The target is a cupin type-2 domain-containing protein from a Cyclobacteriaceae bacterium, and the sequence shown may be a single domain of it. The site, made of β-strands and adjoining loops, is bound in the model by a 123-residue nanobody. All structures and binding changes described here come from computation, not from experiment.

Target sequence: MAIRLITDVKSSDLNIKKIFKSDSCETLLFKLKKGEEIPNHVTQKKALLIMHKGKVVFHINTTDIELISGNTYEIPKDEVHNVKARADAIFFIVR

Starting nanobody: QVQLVESGGGLAQAGGSLRLSCAASGRTDDDYLMAWFRQPPGKEREFVAAGLWLIGLKYYADSVKGRFTISRDNAKNTVYLQMNSLKPEDTAVYYCAALGSKISTAEEDFDYWGQGTQVTVSS

Structure prediction before any mutation:
């Protein structure tokens, strides 16, 4: 049985889970409660952020980008960024 | 189910360096947050550094930023804390800790702990 992405991931204490992996692609699920954050880091591969639910502020360089349900954002590699949840949030990273 | 064993503690002079190791046994994939905490004499345990290699995340307490570096050797399932420019204030028992699928600096969130290794920095 395949892992369902949204309705079957029920742990409220989970922040990050790899939900799909192939030879060339991974999908990560992120869950943040309002006020939680992912501190500054870089990705070594370009990634696609897909906002599923809630609201986050994505900070990259000197720019804050608000992302809400249905928004997507391409994260460049080797650029320092952080994510702060302004509401309970669920998003995916495809890389 | 995860066991953590720290090593590499000892005596150092101020300005010196030490490298701590945390050997993990059991299942610790790159989606575990691996962290170092320390307990100075007569004080509560405090956060030092953490890493989550699934997303290339490393973060540090302000008091050690720029002096300490956390790293991982995947082949040995071992996490390191390189401590440079040591100060007497760095004297503490250092603990390795692990937390599955979550990001935190709060010690009460961590599920697995090592026994600790003593670091003593003389002036």
């Amino acid at each position: 049985m395949a892992i369902r992405l949204i309705t079957d991931v029920k742990s409220s204490d989970l922040n990050i889970k790899k939900i799909f992996k192939s030879d060339s692609c991974e999908t990560l699920l992120f869950k943040l409660k309002k006020g939680e954050e992912i501190p500054n880091h870089v990705t070594q591969k370009k990634a696609l952020l897909i906002m599923h639910k809630g609201k986050v502020v994505f900070h990259i360089n000197t720019t804050d980008i608000e992302l809400i349900s249905g928004n997507t954002y391409e994260i460049p590699k080797d650029e320092v960024h952080n994510v702060k949840a302004r509401a309970d949030a669920i998003f995916f990273i495809v890389r | 189910q995860v066991q953590l064993v720290e090593s590499g503690g000892g005596l150092a002079q101020a300005g010196g360096s030490l490298r701590l190791s945390c050997a993990a046994s059991g299942r610790t994939d790159d989606d575990y947050l691996m962290a170092w905490f320390r307990q100075p004499p007569g004080k509560e345990r405090e956060f030092v550094a953490a890493g989550l290699w699934l997303i290339g995340l490393k973060y540090y307490a302000d008091s050690v930023k720029g002096r300490f570096t956390i790293s991982r050797d995947n082949a040995k399932n071992t996490v390191y804390l390189q401590m440079n420019s040591l100060k007497p204030e760095d004297t503490a028992v250092y603990y390795c800790a692990a937390l599955g699928s979550k990001i935190s600096t709060a010690e009460e969130d961590f599920d697995y702990w090592g026994q600790g290794t003593q670091v003593t920095v003389s002036s």

Numbering runs sequentially along each chain rather than by an antibody scheme. Every swap is in the nanobody, and each variant is compared with the parent sequence, the best design up to that point.

## Variant 1: position 56

Leucine goes in place of Gly56, a CDR2 residue that grazes the target's His41 and Val42. Predicted affinity is essentially unchanged, and the parent sequence stays. Leu56 rests against target Gln44, so there seems to be room for a side chain but little reward for this one.

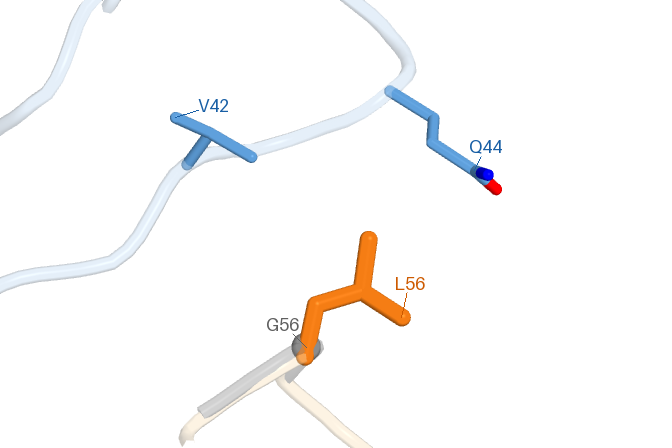
Leucine in place of Gly56 near target Val42 and Gln44, with the old side chain gray, the new one orange and target residues blue. The close-ups each come from a single predicted structure, whose polar contacts are dashed; the text counts only contacts that most of the models share.

## Variant 2: position 101

This variant has threonine in place of Ser101 in CDR3. The serine pairs its backbone with those of target Asn15 and Ile16 and also hydrogen-bonds to the Ile16 backbone. The variant is a poorer predicted binder and is dropped. Only the pairing with Asn15 survives, perhaps because threonine's β-branch crowds the closely spaced backbones.

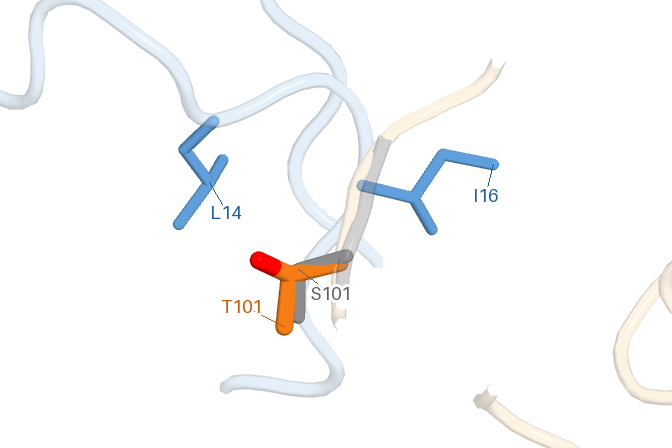
Threonine in place of Ser101, with target Leu14 and Ile16.

## Variant 3: positions 99 and 101

CDR3 takes valine in place of Leu99, which has no stable target contact, and alanine in place of the backbone-pairing Ser101. Predicted affinity rises, and both swaps enter the parent sequence. Ala101 keeps the pairing with target Asn15 and Ile16 and packs against Ile16, while Val99 stays clear of the target. The serine hydroxyl appears dispensable, although neither swap can be credited alone.

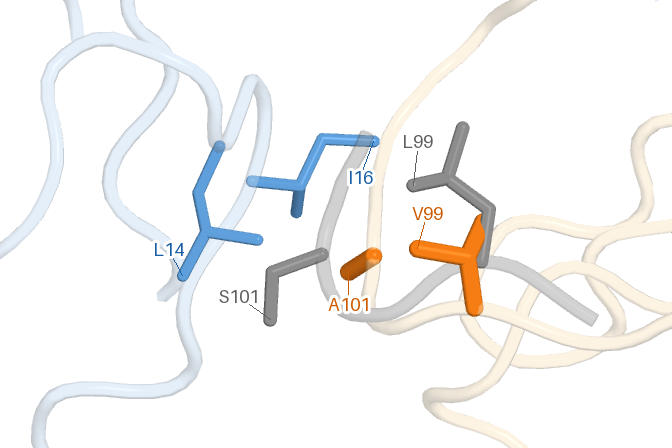
Alanine in place of Ser101 and valine in place of Leu99, with target Leu14 and Ile16.

## Variant 4: positions 55 and 103

The swaps are leucine in place of Ile55 in CDR2 and methionine in place of Ile103 in CDR3. Ile55 lies against target Ile16 and Phe30, while Ile103 touches target Ile38 and makes a backbone hydrogen bond to Asn15. The variant ranks far worse and is discarded.

Leu55 keeps the same partners, but Met103 trades both of its predecessor's for target Pro39. A new salt bridge from nanobody Asp30 to target Lys18 does not compensate. The shift at 103 is a plausible cause, though the swaps are not tested separately.

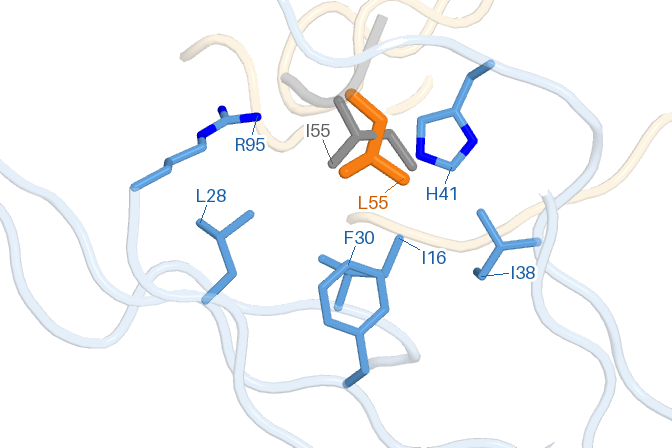
Leucine in place of Ile55, with target Ile16, Leu28, Phe30 and Ile38.

## Variant 5: positions 56 and 57

Here CDR2 carries glutamate in place of Gly56, at the fringe of target His41 and Val42, and arginine in place of Leu57, which sits against target Pro39 and His41. Predicted affinity falls sharply, and neither swap is kept. The model finds no reliable pose, so new contacts cannot be read. Putting charges on and beside a nonpolar contact may be the cost.

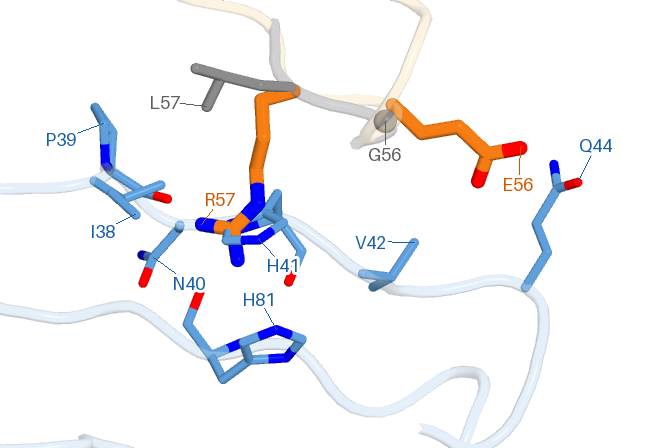
Arginine in place of Leu57 and glutamate in place of Gly56, laid onto the parent's pose beside target Pro39, His41 and Val42.

## Variant 6: position 101

Asparagine is tried in place of Ala101, which pairs with the backbone of target Asn15 and Ile16 and packs against Ile16. The variant is predicted to bind better and becomes the parent sequence.

Asn101 keeps the pairing and adds a hydrogen bond to the Ile16 backbone. Nanobody Leu52 and Leu54 gain packing on target Ile16, and nanobody Lys102 bonds to the backbone of target Asp13. Like serine and alanine, asparagine lacks a β-branch, which probably lets its amide reach the target without disturbing the pairing.

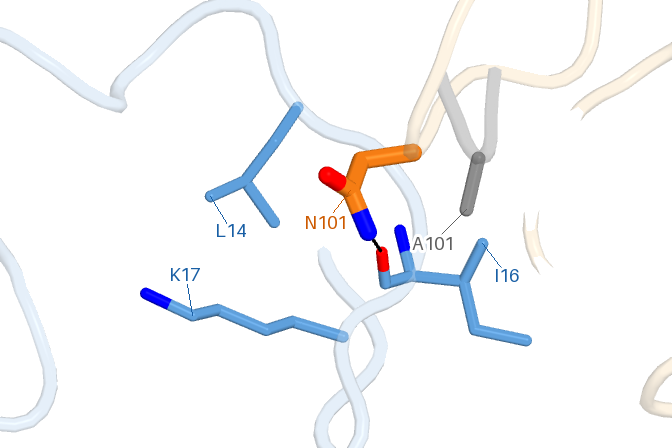
Asparagine in place of Ala101, with target Leu14, Ile16 and Lys17.

## Variant 7: position 31

CDR1 receives glutamate in place of Asp31, which makes no lasting contact with the target. The result is a better predicted binder, and the swap is carried forward. Glu31 hydrogen-bonds to the backbone of target Lys18. The extra methylene likely supplies the reach, while the retained negative charge should suit the neighborhood of target Lys17 and Lys18.

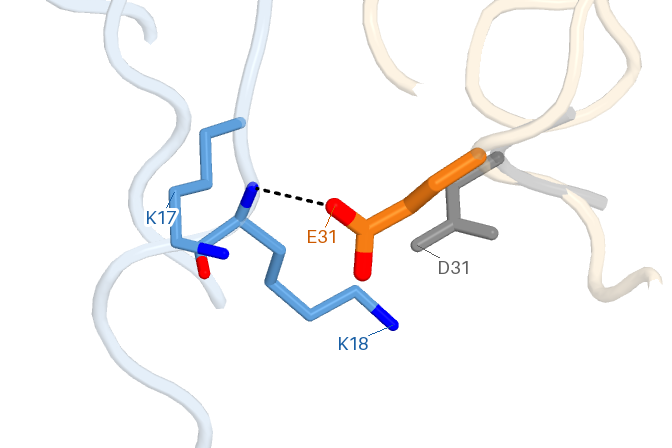
Glutamate in place of Asp31, with target Lys17 and Lys18.

## Variant 8: position 111

Lysine in place of Asp111 reverses the charge of a CDR3 residue that lies off the interface. The variant ranks about level with the parent sequence, which stays. Lys111 is also out of contact, and a new hydrogen bond from nanobody Lys102 to target Asn15 brings no evident benefit.

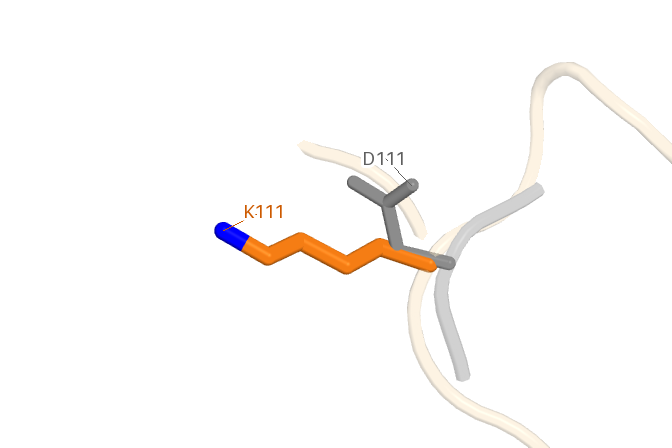
Lysine in place of Asp111, with no target residue close enough to draw.

## Variant 9: position 30

The swap is glutamine in place of Asp30, a CDR1 residue that only brushes target Lys18. The variant is predicted to bind much worse and is dropped. Gln30 has no stable target contact, and nanobody Lys102 loses its bond to the target Asp13 backbone. So light a contact does not readily explain the loss. The aspartate may attract Lys18 at a distance or help shape the loop.

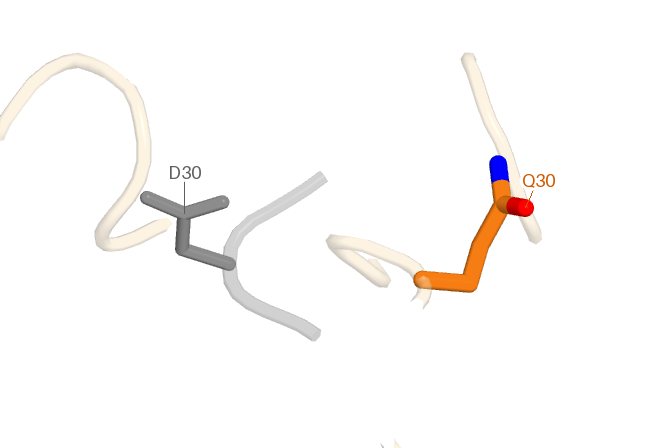
Glutamine in place of Asp30, with the old binder laid onto the new pose and no target residue close enough to draw.

## Variant 10: positions 31 and 56

This variant combines tyrosine in place of Glu31, which bonds to the target Lys18 backbone, with leucine in place of Gly56, which skims target His41. Predicted affinity falls steeply, leaving the parent sequence as it is.

Tyr31 keeps the backbone bond and lies against target Lys17 and Lys18, and Leu56 meets target Gln44. However, nanobody Asn101 loses its added bond to the target Ile16 backbone. The ring's bulk or the missing negative charge may be responsible.

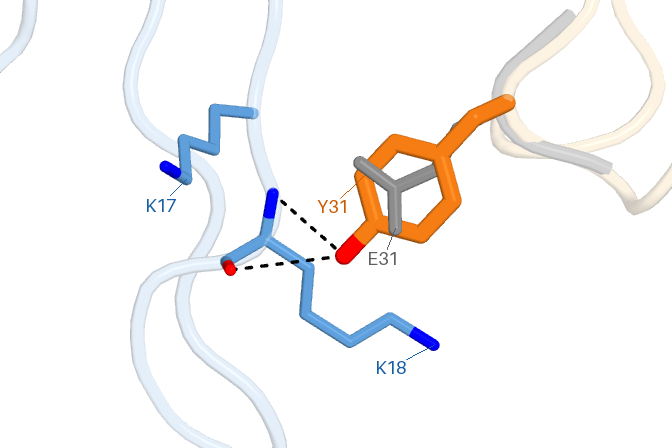
Tyrosine in place of Glu31, with target Lys17 and Lys18.

## Variant 11: position 56

Leucine in place of Gly56, which lightly touches target His41, is now tested alone on the current parent sequence. Predicted affinity holds steady, and the swap is not adopted. Leu56 again contacts target Gln44. Its neutrality points to Tyr31 as the main liability in variant 10.

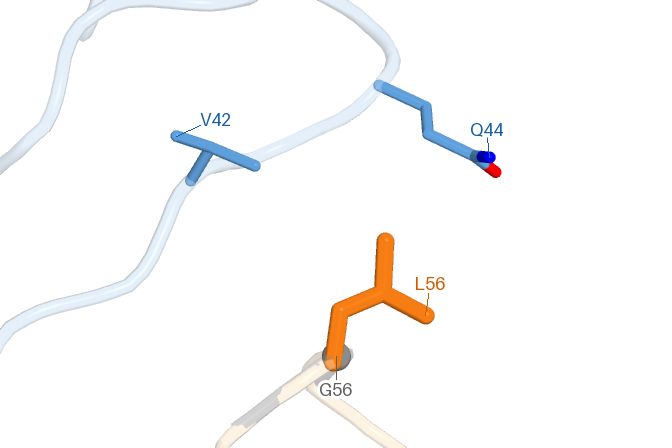
Leucine in place of Gly56, with target Val42 and Gln44.

## Variant 12: positions 54 and 55

CDR2 takes tryptophan in place of Leu54 and phenylalanine in place of Ile55. Leu54 packs against target Ile16 and Leu28 and makes a backbone hydrogen bond to Arg95, and Ile55 covers target Ile16 and Phe30. The variant is a far poorer predicted binder and is set aside.

Both rings keep those contacts, with Trp54 also reaching target Lys18 and Phe55 reaching target Leu28, Ile38 and His41. Nanobody Ile103 gains packing on target Ile16, but nanobody Glu31 and Asn101 lose their side-chain bonds to the target backbone. The added bulk may push the neighboring loops out of position.

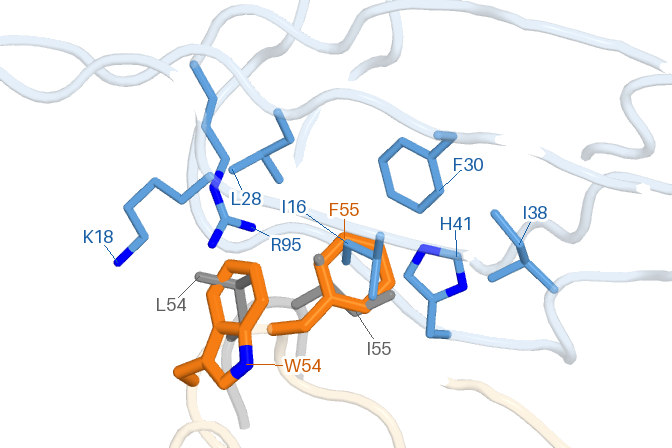
Phenylalanine in place of Ile55 and tryptophan in place of Leu54, with target Ile16, Lys18, Leu28 and Phe30.

## Variant 13: position 107

Proline is introduced in place of Glu107, a CDR3 residue without a stable target contact. The ranking hardly moves, so the parent sequence stands. Pro107 is likewise out of contact, and the loop appears to tolerate its rigidity.

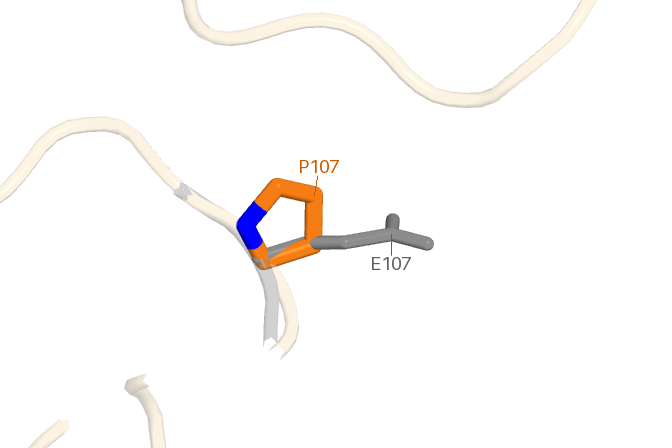
Proline in place of Glu107, with no target residue close enough to draw.

## Variant 14: positions 58 and 100

The swaps are threonine in place of Lys58, a CDR2 residue that grazes target Asn40, and serine in place of Gly100, a CDR3 residue that does not engage the target. The variant is predicted to bind about as well as the parent sequence and is not taken forward. Thr58 still only grazes Asn40, and Ser100 finds no steady partner.

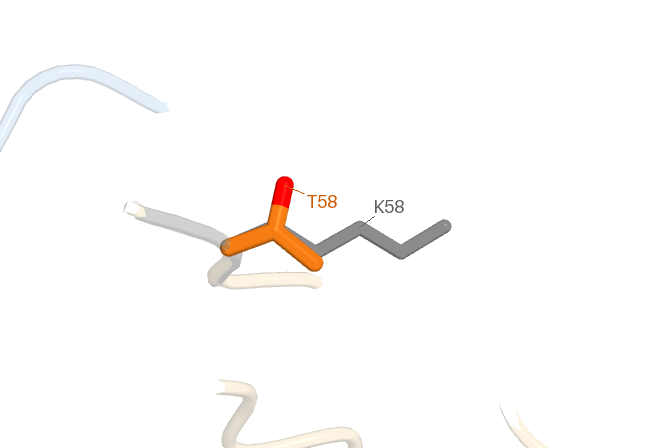
Threonine in place of Lys58, with no target residue close enough to draw.

## Variant 15: position 100

Serine in place of the non-contacting Gly100 is tested by itself. Predicted affinity is again about the same, and the glycine stays. Ser100 remains off the target, and the result suggests that Thr58 was also close to neutral.

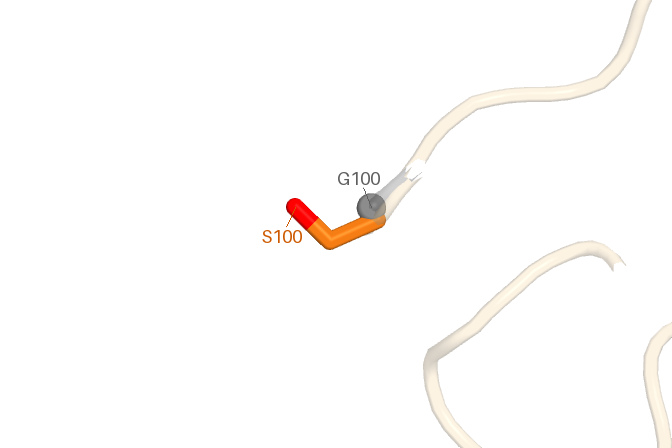
Serine in place of Gly100, with no target residue close enough to draw.

## Variant 16: positions 57 and 102

This variant has tryptophan in place of Leu57, which rests on target Pro39 and His41, and threonine in place of Lys102, which lies against target Asp13 and bonds to its backbone. It ranks much worse and is discarded. No dependable pose emerges. An oversized ring at 57 or the loss of a positive charge beside Asp13 could each contribute.

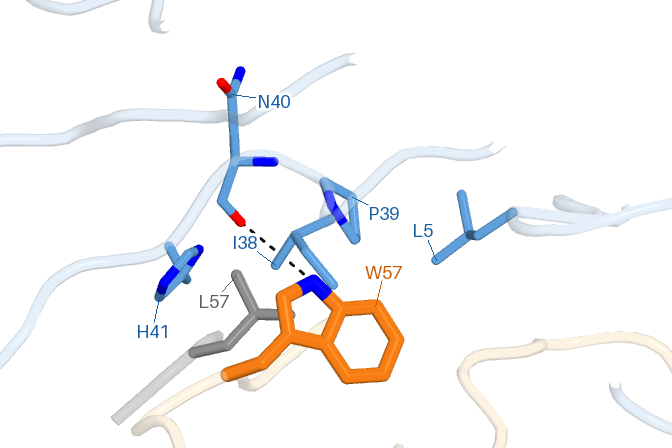
Tryptophan in place of Leu57, with target Ile38, Pro39, Asn40 and His41.

## Variant 17: positions 55 and 59

CDR2 carries aspartate in place of Ile55, which contacts target Ile16 and Phe30, and serine in place of Tyr59, which contacts target Pro39. Predicted affinity drops markedly, and the parent sequence is retained. The model cannot place this variant with confidence. Burying a carboxylate among nonpolar residues and removing a ring from Pro39 are both likely costs, but their shares are unknown.

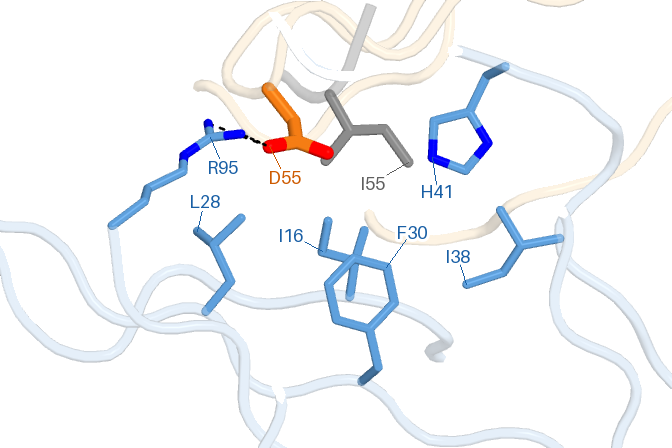
Aspartate in place of Ile55, with target Ile16, Leu28, Phe30 and Ile38.

## What the target wants

The best design has glutamate in place of Asp31, valine in place of Leu99 and asparagine in place of Ser101. It ranks far better than the starting nanobody, and its interface is modelled with confidence.

Final nanobody: QVQLVESGGGLAQAGGSLRLSCAASGRTDDEYLMAWFRQPPGKEREFVAAGLWLIGLKYYADSVKGRFTISRDNAKNTVYLQMNSLKPEDTAVYYCAAVGNKISTAEEDFDYWGQGTQVTVSS

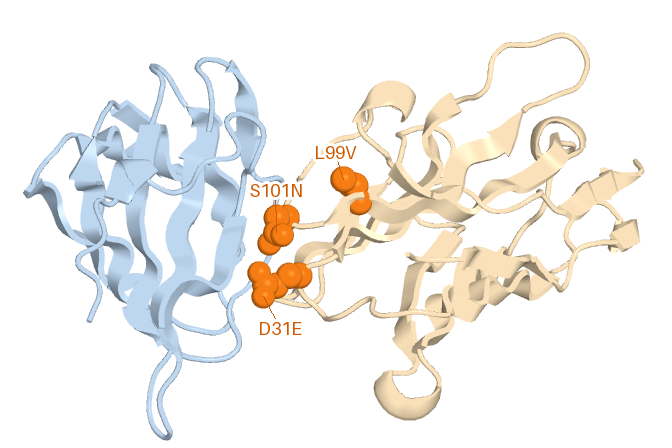
The final complex, with the target pale blue, the binder pale orange and side chains that differ from the start as orange spheres.

The predictions favor a CDR3 that pairs its backbone with target Asn15 and Ile16. Position 101 does best with asparagine, which also bonds to the Ile16 backbone and packs against target Leu14. Beside it, Lys102 engages target Asp13, and Ile103 holds target Asn15 and Ile38.

In CDR2, the favored side chains are medium-sized and aliphatic: Leu52, Leu54 and Ile55 over the patch formed by target Ile16, Leu28 and Phe30, and Leu57, backed by the Tyr59 ring, at target Pro39. In CDR1, the predictions favor acidic residues near target Lys18, with aspartate at 30 and glutamate at 31. The swaps at 58, 100, 107 and 111, and leucine at 56, make little difference.

The predictions disfavor β-branching at 101 and loss of the CDR1 acids. They also disfavor large rings or charges at 54, 55 or 57, although those swaps are tested only in pairs. Extra packing is not expected to help when it costs hydrogen bonds to the target's backbone.